Mutations in a minibinder against a DUF1440 domain-containing protein

The target is a DUF1440 domain-containing protein from Mucilaginibacter.

Target sequence: MNLRKIFTAGTAGTAAMTLFSYAVSKAAKKNFLEPEIVAQLLNRVTMLNKQSSKLAGWGSHLSIGYLFTSVYDKYLELKKTRPSLANALLLGTVGSVSGILIWKTVFKAYPNPIGIDLKNFYRQLFIAHLVFGAGVALAYELDDLEVVKPGPFYIESDYIFI

Starting binder sequence: LAFYFRKDYKDYYYDEDDNYFDSEEDLDKMYDRRIPPIKPMSPEESLEVAGDILFLMVGLPAIIFNLIFKKFFGVDDFIV

Predicted structure:
Amino acid sequence: MNLRKIFTAGTAGTAAMTLFSYAVSKAAKKNFLEPEIVAQLLNRVTMLNKQSSKLAGWGSHLSIGYLFTSVYDKYLELKKTRPSLANALLLGTVGSVSGILIWKTVFKAYPNPIGIDLKNFYRQLFIAHLVFGAGVALAYELDDLEVVKPGPFYIESDYIFI
Amino acid sequence: LAFYFRKDYKDYYYDEDDNYFDSEEDLDKMYDRRIPPIKPMSPEESLEVAGDILFLMVGLPAIIFNLIFKKFFGVDDFIV
């Protein structure tokens, strides 16, 4: 497994889906940000303060991003395939199903104690994970392009043609 | 990990405007309303409940995917 690619692509994919959920949250005037929902849940059902709850929420959000990126990295290795639109959408679909099942289980144990609009949360969550898969796949492709390009000292156009 | 469903929590402690979001300040107001836990808990109980939630969200998926790769692809110790 390539730990550097998992870190860079996982961060990129997580950031992309977070920006998507933030935009949806602003448009709907309702909070759908997963890491803040985790933080608010922990703060509500435990004695954890705001700072500890936010650290746990955002930390777990990144951790799950790296988990699914690791799953993707291993999938590409075993199938001996390159990042593509098809496997990006596969990753996003696996992520969305997993995420929806996890949240349904959590809200069965702690019935919506922070008043989340669950129907629209699950709708945006599905699309957000597709955004995650695209971000991960794109970050993998950009790393591959960097490997084949010459160094910065191979720039011919501006100085050669004076 | 002693995970089980908690059913002693009551929803009427939340405000209908608690999920409102127009800016990041609105997220911080959720913490300012100072809604107490359902019952007093020790620090140890709080860490146990927090650990159960975080395990369900991150740990359990990691174990499941590790088992999927082991069983269906013959990969041992995918996630160490």
């Amino acid at each position: 497994m390539n730990l550097r690619k998992i870190f860079t692509a996982g961060t990129a994919g997580t950031a992309a889906m977070t920006l998507f959920s933030y935009a949806v949250s602003k448009a709907a005037k309702k909070n759908f940000l997963e890491p803040e929902i985790v933080a608010q849940l922990l703060n509500r059902v435990t004695m954890l303060n705001k700072q500890s709850s936010k650290l746990a929420g955002w930390g777990s959000h990144l951790s799950i991003g790296y988990l699914f990126t690791s799953v993707y990295d291993k999938y590409l290795e075993l199938k001996k395939t390159r990042p593509s639109l098809a496997n990006a959408l596969l990753l996003g679909t696996v992520g969305s199903v997993s995420g929806i099942l996890i949240w349904k289980t959590v809200f069965k144990a702690y019935p919506n104690p922070i008043g989340i609009d669950l129907k629209n949360f699950y709708r945006q969550l599905f699309i957000a994970h597709l955004v995650f898969g695209a971000g991960v796949a794109l970050a993998y492709e950009l790393d591959d392009l960097e490997v084949v390009k010459p160094g910065p000292f191979y720039i011919e156009s501006d100085y050669i043609f004076i | 990990l002693a995970f089980y469903f908690r059913k002693d929590y009551k929803d009427y402690y939340y405000d209908e405007d608690d999920n409102y979001f127009d800016s990041e300040e609105d997220l911080d107001k959720m913490y300012d309303r100072r809604i107490p836990p359902i019952k007093p808990m020790s620090p140890e109980e709080s860490l146990e409940v927090a650990g159960d939630i975080l395990f369900l969200m991150v740990g359990l998926p990691a174990i499941i995917f590790n088992l999927i790769f082991k069983k269906f692809f013959g990969v041992d110790d995918f996630i160490v």

None of these binders has been made or assayed, so all structures and effects on binding are predictions.

The first design combines D11Y and F78L, and its modelled interface is less stable than that of the starting binder, which remains the current lead. Beforehand, loop residue D11 has no consistent target contact, while F78 lies against target M1, S70, V71 and K74. The mutant cannot be placed reliably on the target. Losing the aromatic ring may matter, but the two mutations cannot be separated.

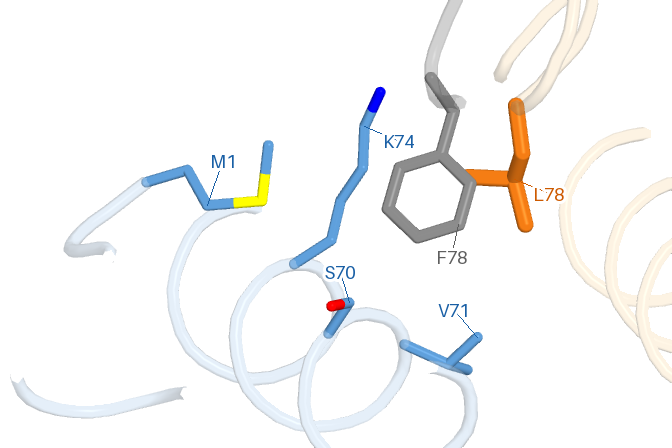
F78L beside target M1, S70, V71 and K74, with the old side chain in gray, the new one in orange and target residues in blue. Each close-up shows one of several predicted models, with close polar atoms joined by dashes; only those that persist from model to model count as bonds in the text.

I64L, in the binder's second helix, has no expected effect on affinity and is not kept. Neither isoleucine nor leucine engages the target here, which probably explains why the conservative exchange is tolerated. Elsewhere, binder Y4 reaches target A109 and binder R6 leaves target Y110.

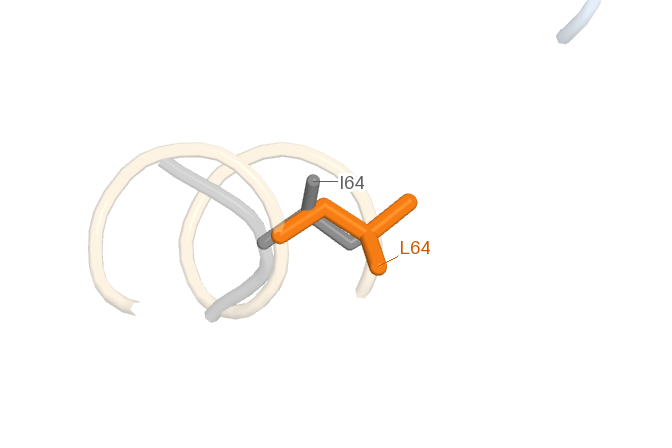
I64L, with no target residue near enough to be drawn.

The binder with Y14M and N19E should bind about as avidly as the current lead, which stays. Both positions are in loops. Y14 touches target G115, while N19 hydrogen bonds to the backbone of target N31 and contacts I116. M14 has no regular partner and E19 only grazes target K26. The binder repositions, and the backbones of its F3 and Y4 form hydrogen bonds with target N49 and, for Y4, S52, possibly offsetting the losses.

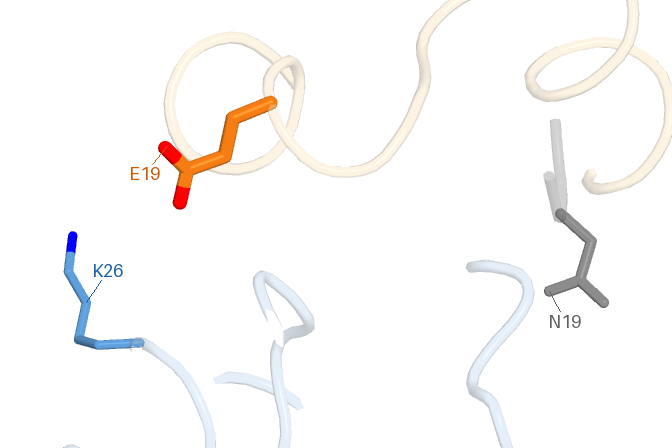
N19E near target K26, with the old binder overlaid on the new pose.

Following P61G, the complex is predicted to be less stable, and the mutation is dropped. P61, in the second helix, rests against target I64 and I102, whereas glycine contacts neither. Further along the helix, F69 and F73 leave target L78 and find other partners. The proline ring probably fills a hydrophobic space and may also shape the helix.

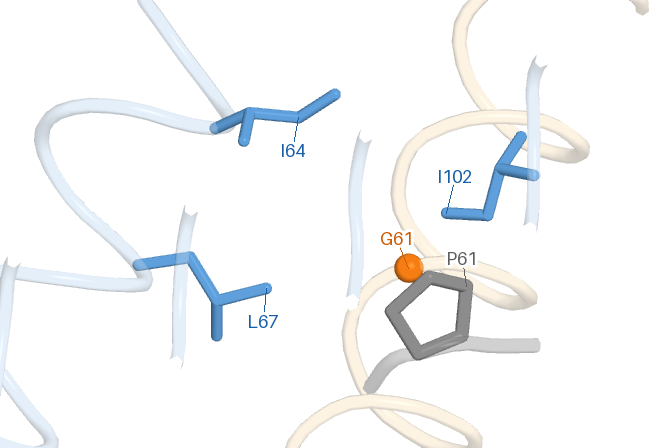
P61G with target I64, L67 and I102.

With N19D alone, the predicted interaction is essentially unaffected, and the current lead is unchanged. Aspartate keeps none of the asparagine's contacts with target N31 and I116. The binder again settles differently, with F3 and Y4 bonding to target N49. Together with the earlier glutamate variant, this suggests that N19 is dispensable when another arrangement is available.

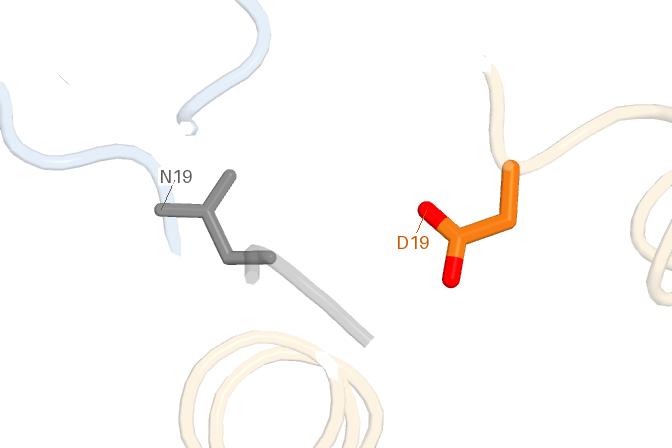
N19D, with the old binder overlaid on the new pose and no target residue within drawing range.

L27T, in the first helix, is predicted to be level with the current lead and is not adopted. Leucine touches target N31 and E36, but the smaller threonine has no lasting contact. Binder Y20 and F21 lose interactions with target K29, while the same alternative hydrogen bonds from F3 and Y4 appear and may compensate.

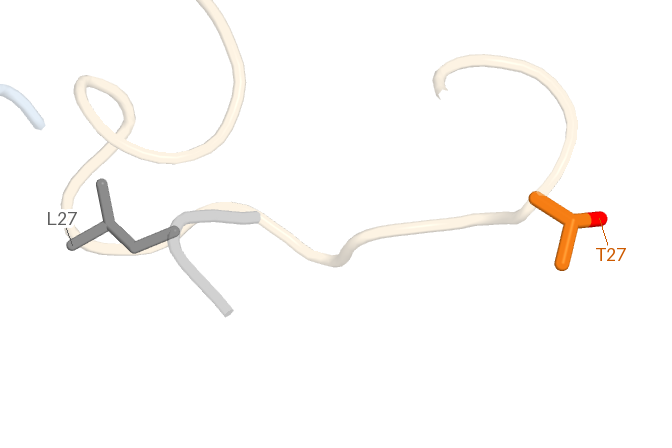
L27T, with the old binder overlaid on the new pose and no target residue close enough to show.

The interface after F21G is plausibly as stable as before, so the current lead stays. In its loop, F21 contacts target Y22, S25, K26, K30 and N31 and shares a backbone hydrogen bond with K29. Glycine loses all of these, and the binder again moves so that F3 and Y4 engage target N49. Even an extensively contacting aromatic residue appears replaceable in this region.

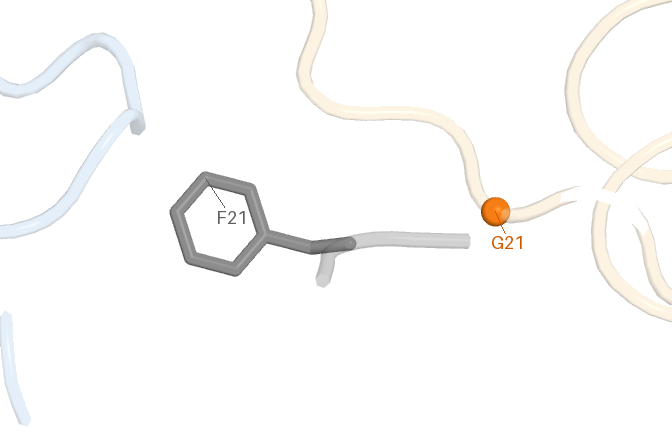
F21G, with the old binder overlaid on the new pose and no target residue nearby to draw.

P40G has a beneficial predicted effect on affinity and becomes the current lead. P40, in the loop before the second helix, has no persistent target contact, and glycine only brushes target M47. The larger changes lie elsewhere. The backbones of binder Y12 and D32 gain hydrogen bonds to target R44 and N43, respectively, and binder Y14 reaches target I114. Binder D18 loses its salt bridge to R44, and M41 and S46 no longer pack against M47. Glycine's backbone freedom may let the loop fit the target better.

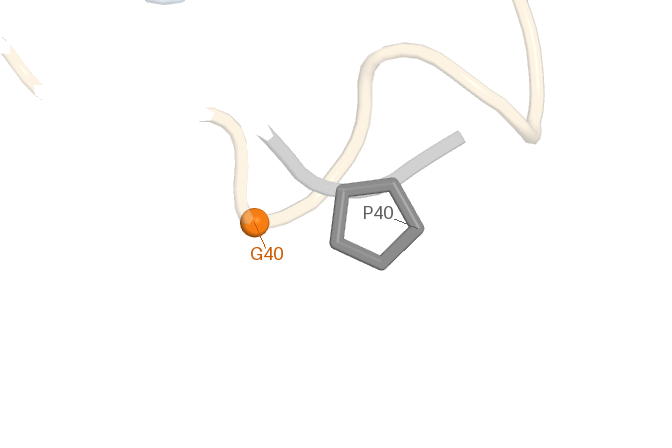
P40G, with no target residue near enough to be drawn.

The binder with S46N should bind less avidly than the current lead, and serine is retained. In the second helix, S46 hydrogen bonds to the backbone of target M47. Asparagine keeps that bond and adds packing against M47, but binder Y12 and Y14 lose their interactions with target R44, and binder Y9 trades target P111 for F107 and L118. The larger side chain may displace the binder's loops.

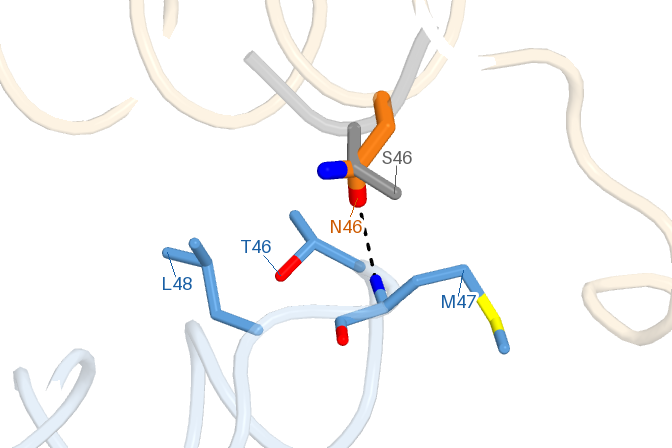
S46N with target T46, M47 and L48.

Following Y14K, the modelled complex is about equally stable, and the mutation is not carried forward. Y14 now lies against target R44 and I114, and lysine holds neither contact. Binder R33 also approaches the like-charged R44. The contacts do not explain the absence of a penalty, although the result agrees with the earlier design containing Y14M.

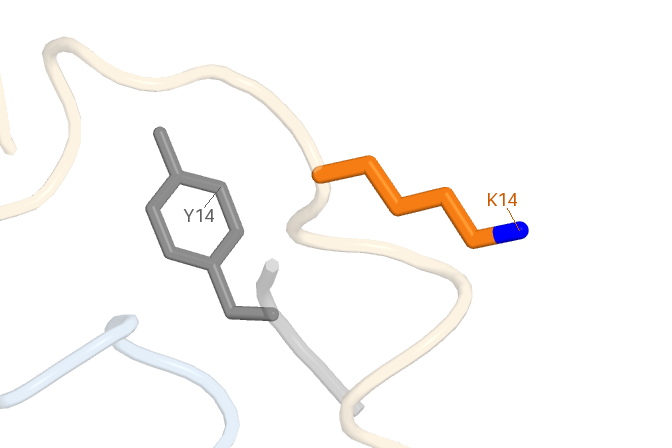
Y14K, with the old binder overlaid on the new pose and no target residue within drawing range.

With M57F, the predicted interaction is strongly disfavoured, and the current lead is kept. M57, in the second helix, nestles against target I102 and W103. With phenylalanine, no dependable binding arrangement emerges. A flexible, unbranched methionine probably fits a hydrophobic site that cannot accommodate a rigid ring.

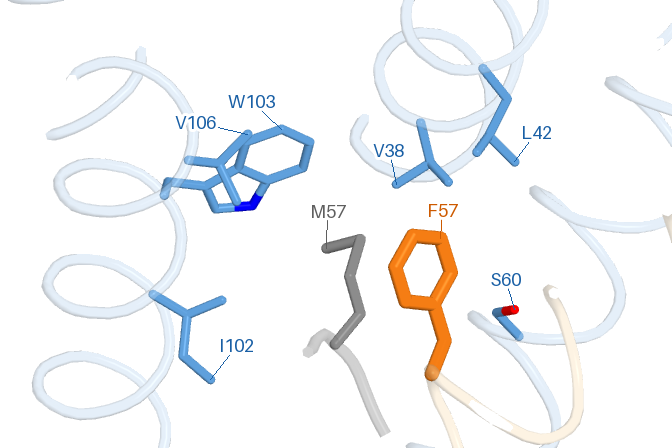
M57F among target V38, L42, S60, I102, W103 and V106.

R34E is predicted to fall below the current lead and is discarded. From the loop between the helices, R34 hydrogen bonds to the backbone of target N43, T46, M47 and L48 and lies against R44 and M47. Glutamate loses these contacts, and binder D32 loses its bonds to N43. Arginine's long side chain can donate hydrogen bonds to backbone carbonyls, which a carboxylate cannot do, and this likely accounts for the loss.

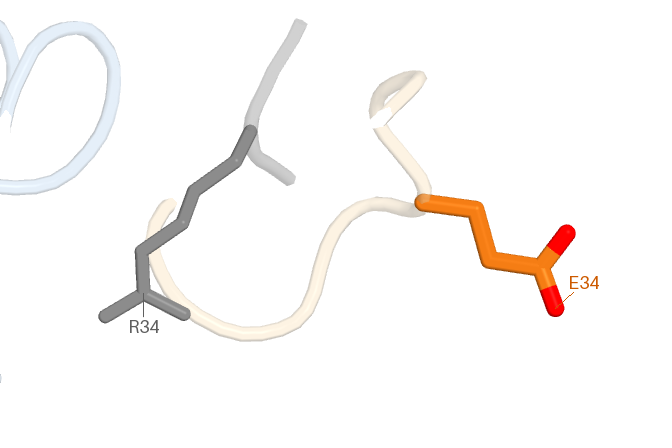
R34E, with the old binder overlaid on the new pose and no target residue close enough to show.

The interface after L27Y is plausibly much less stable, and leucine stays. Tyrosine preserves the contacts with target N31 and E36 and even adds a hydrogen bond to E36. However, binder Y12 and Y14 disengage from target R44, and binder F21 from target Y22. Since the smaller threonine is tolerated in the starting binder, the ring's bulk may be disturbing the surrounding fit.

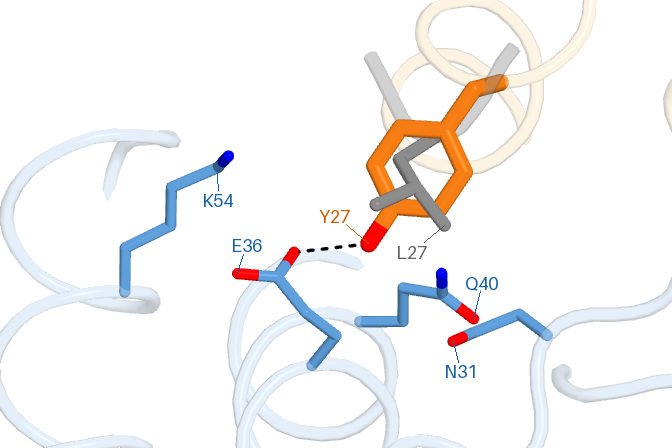
L27Y with target N31, E36, Q40 and K54.

Y31I has a strongly detrimental expected effect on affinity and is not kept. Binder Y31, just after the first helix, hydrogen bonds to target E36 and sits against A39, Q40, N43, K50 and K54. Isoleucine touches the same neighbours but cannot form the hydrogen bond, and binder Y9, Y12 and Y14 also lose contacts. This largely polar site seems to suit a ring bearing a hydroxyl better than a branched aliphatic group.

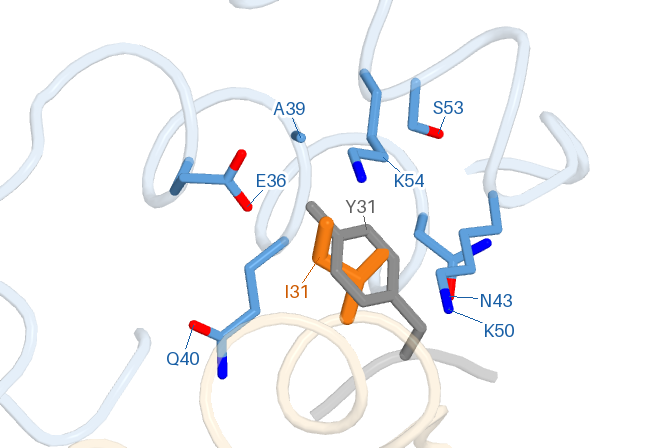
Y31I with target E36, A39, Q40, N43, K50, S53 and K54.

The binder with I35L and I38A should bind more avidly, and it replaces the current lead. Both positions are in the loop between the helices. L35 retains the backbone hydrogen bond to target R44 but not isoleucine's packing against it, while A38 still touches target V45 and T46. Binder Y9 gains a hydrogen bond to the V45 backbone and binder L56 reaches target T105, although Y12 and D32 lose hydrogen bonds. Reduced crowding may help, but neither mutation can be credited alone.

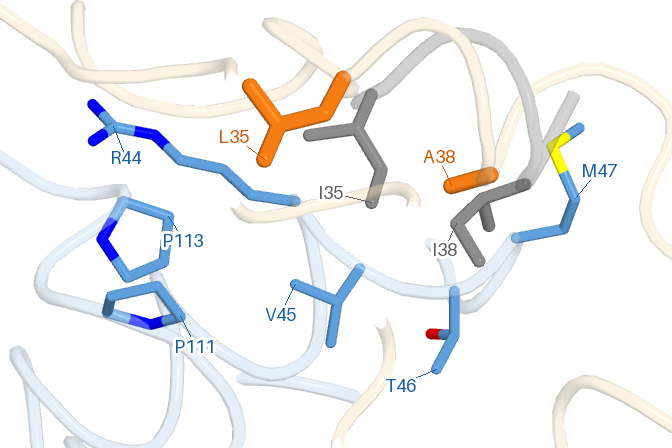
I38A and I35L with target R44, V45, T46, M47, P111 and P113.

Following I63K, the complex is predicted to be more stable, and this design becomes the current lead. Position 63, in the second helix, makes no consistent target contact as either residue. Binder F65 gains target L67 while binder L56 loses target T105. These small changes do not clearly explain the improvement.

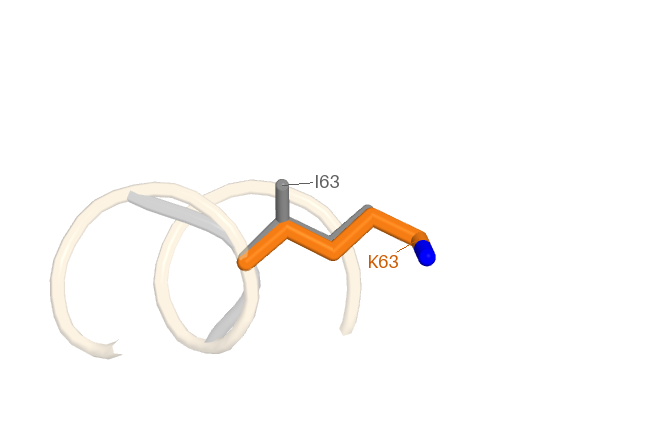
I63K, with no target residue near enough to be drawn.

With M41A, the predicted interaction is disfavoured, and methionine is retained. Binder M41, in the loop before the second helix, rests against target T46, a contact that alanine does not keep. Binder S46 contacts T46 instead, but apparently cannot replace the longer hydrophobic side chain.

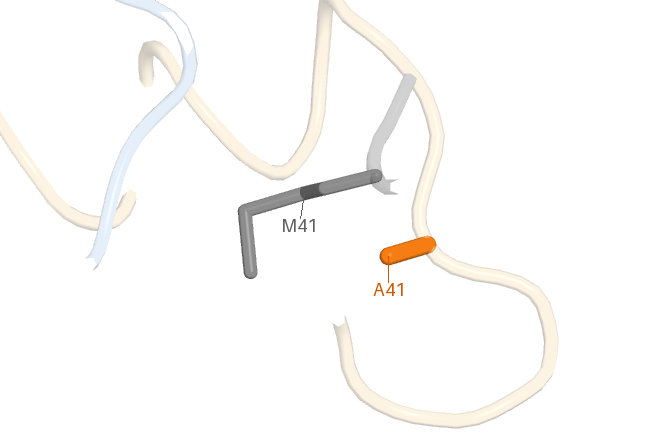
M41A, with the old binder overlaid on the new pose and no target residue within drawing range.

The best design overall carries I35L, I38A, P40G and I63K. It is predicted to bind far better than the starting binder, with a confidently modelled interface.

Final binder sequence: LAFYFRKDYKDYYYDEDDNYFDSEEDLDKMYDRRLPPAKGMSPEESLEVAGDILFLMVGLPAKIFNLIFKKFFGVDDFIV

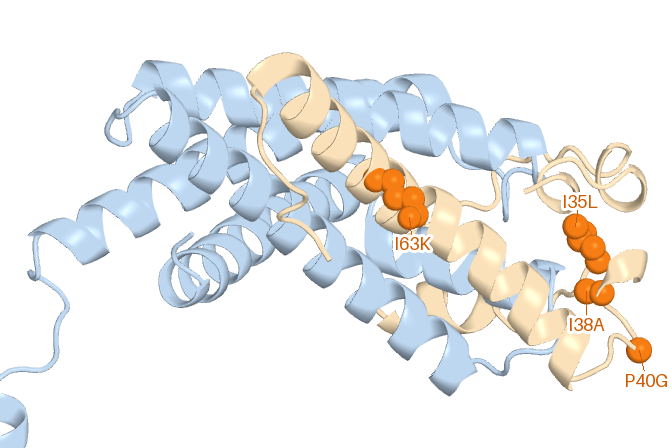
The whole final complex, with the target in pale blue, the binder in pale orange and side chains that differ from the start as orange spheres.

Against this target, the predictions favor a binder whose long helix presents a hydrophobic face, with flexible M57 against target V38, I102 and W103 and compact P61 against target I102. Binder I53, V58, F65 and F69 extend that face, although they are not varied here. F78 is worth keeping, with the caveat that its replacement is examined only alongside D11Y.

Around target residues 36 to 48, the predictions favor tyrosine at binder position 31 to hydrogen bond with target E36, arginine at 34 to engage the target backbone, methionine at 41 to cover target T46, and a small serine at 46 to bond with target M47. They also favor glycine at binder position 40, leucine at 35 together with alanine at 38, and lysine at the non-contacting position 63. Binder positions 14, 19, 21 and 64 tolerate the substitutions tried. The changes to avoid are aromatic bulk at 27 or 57, a larger side chain at 46, charge reversal at 34, loss of the tyrosine at 31, and truncation at 41 or 61.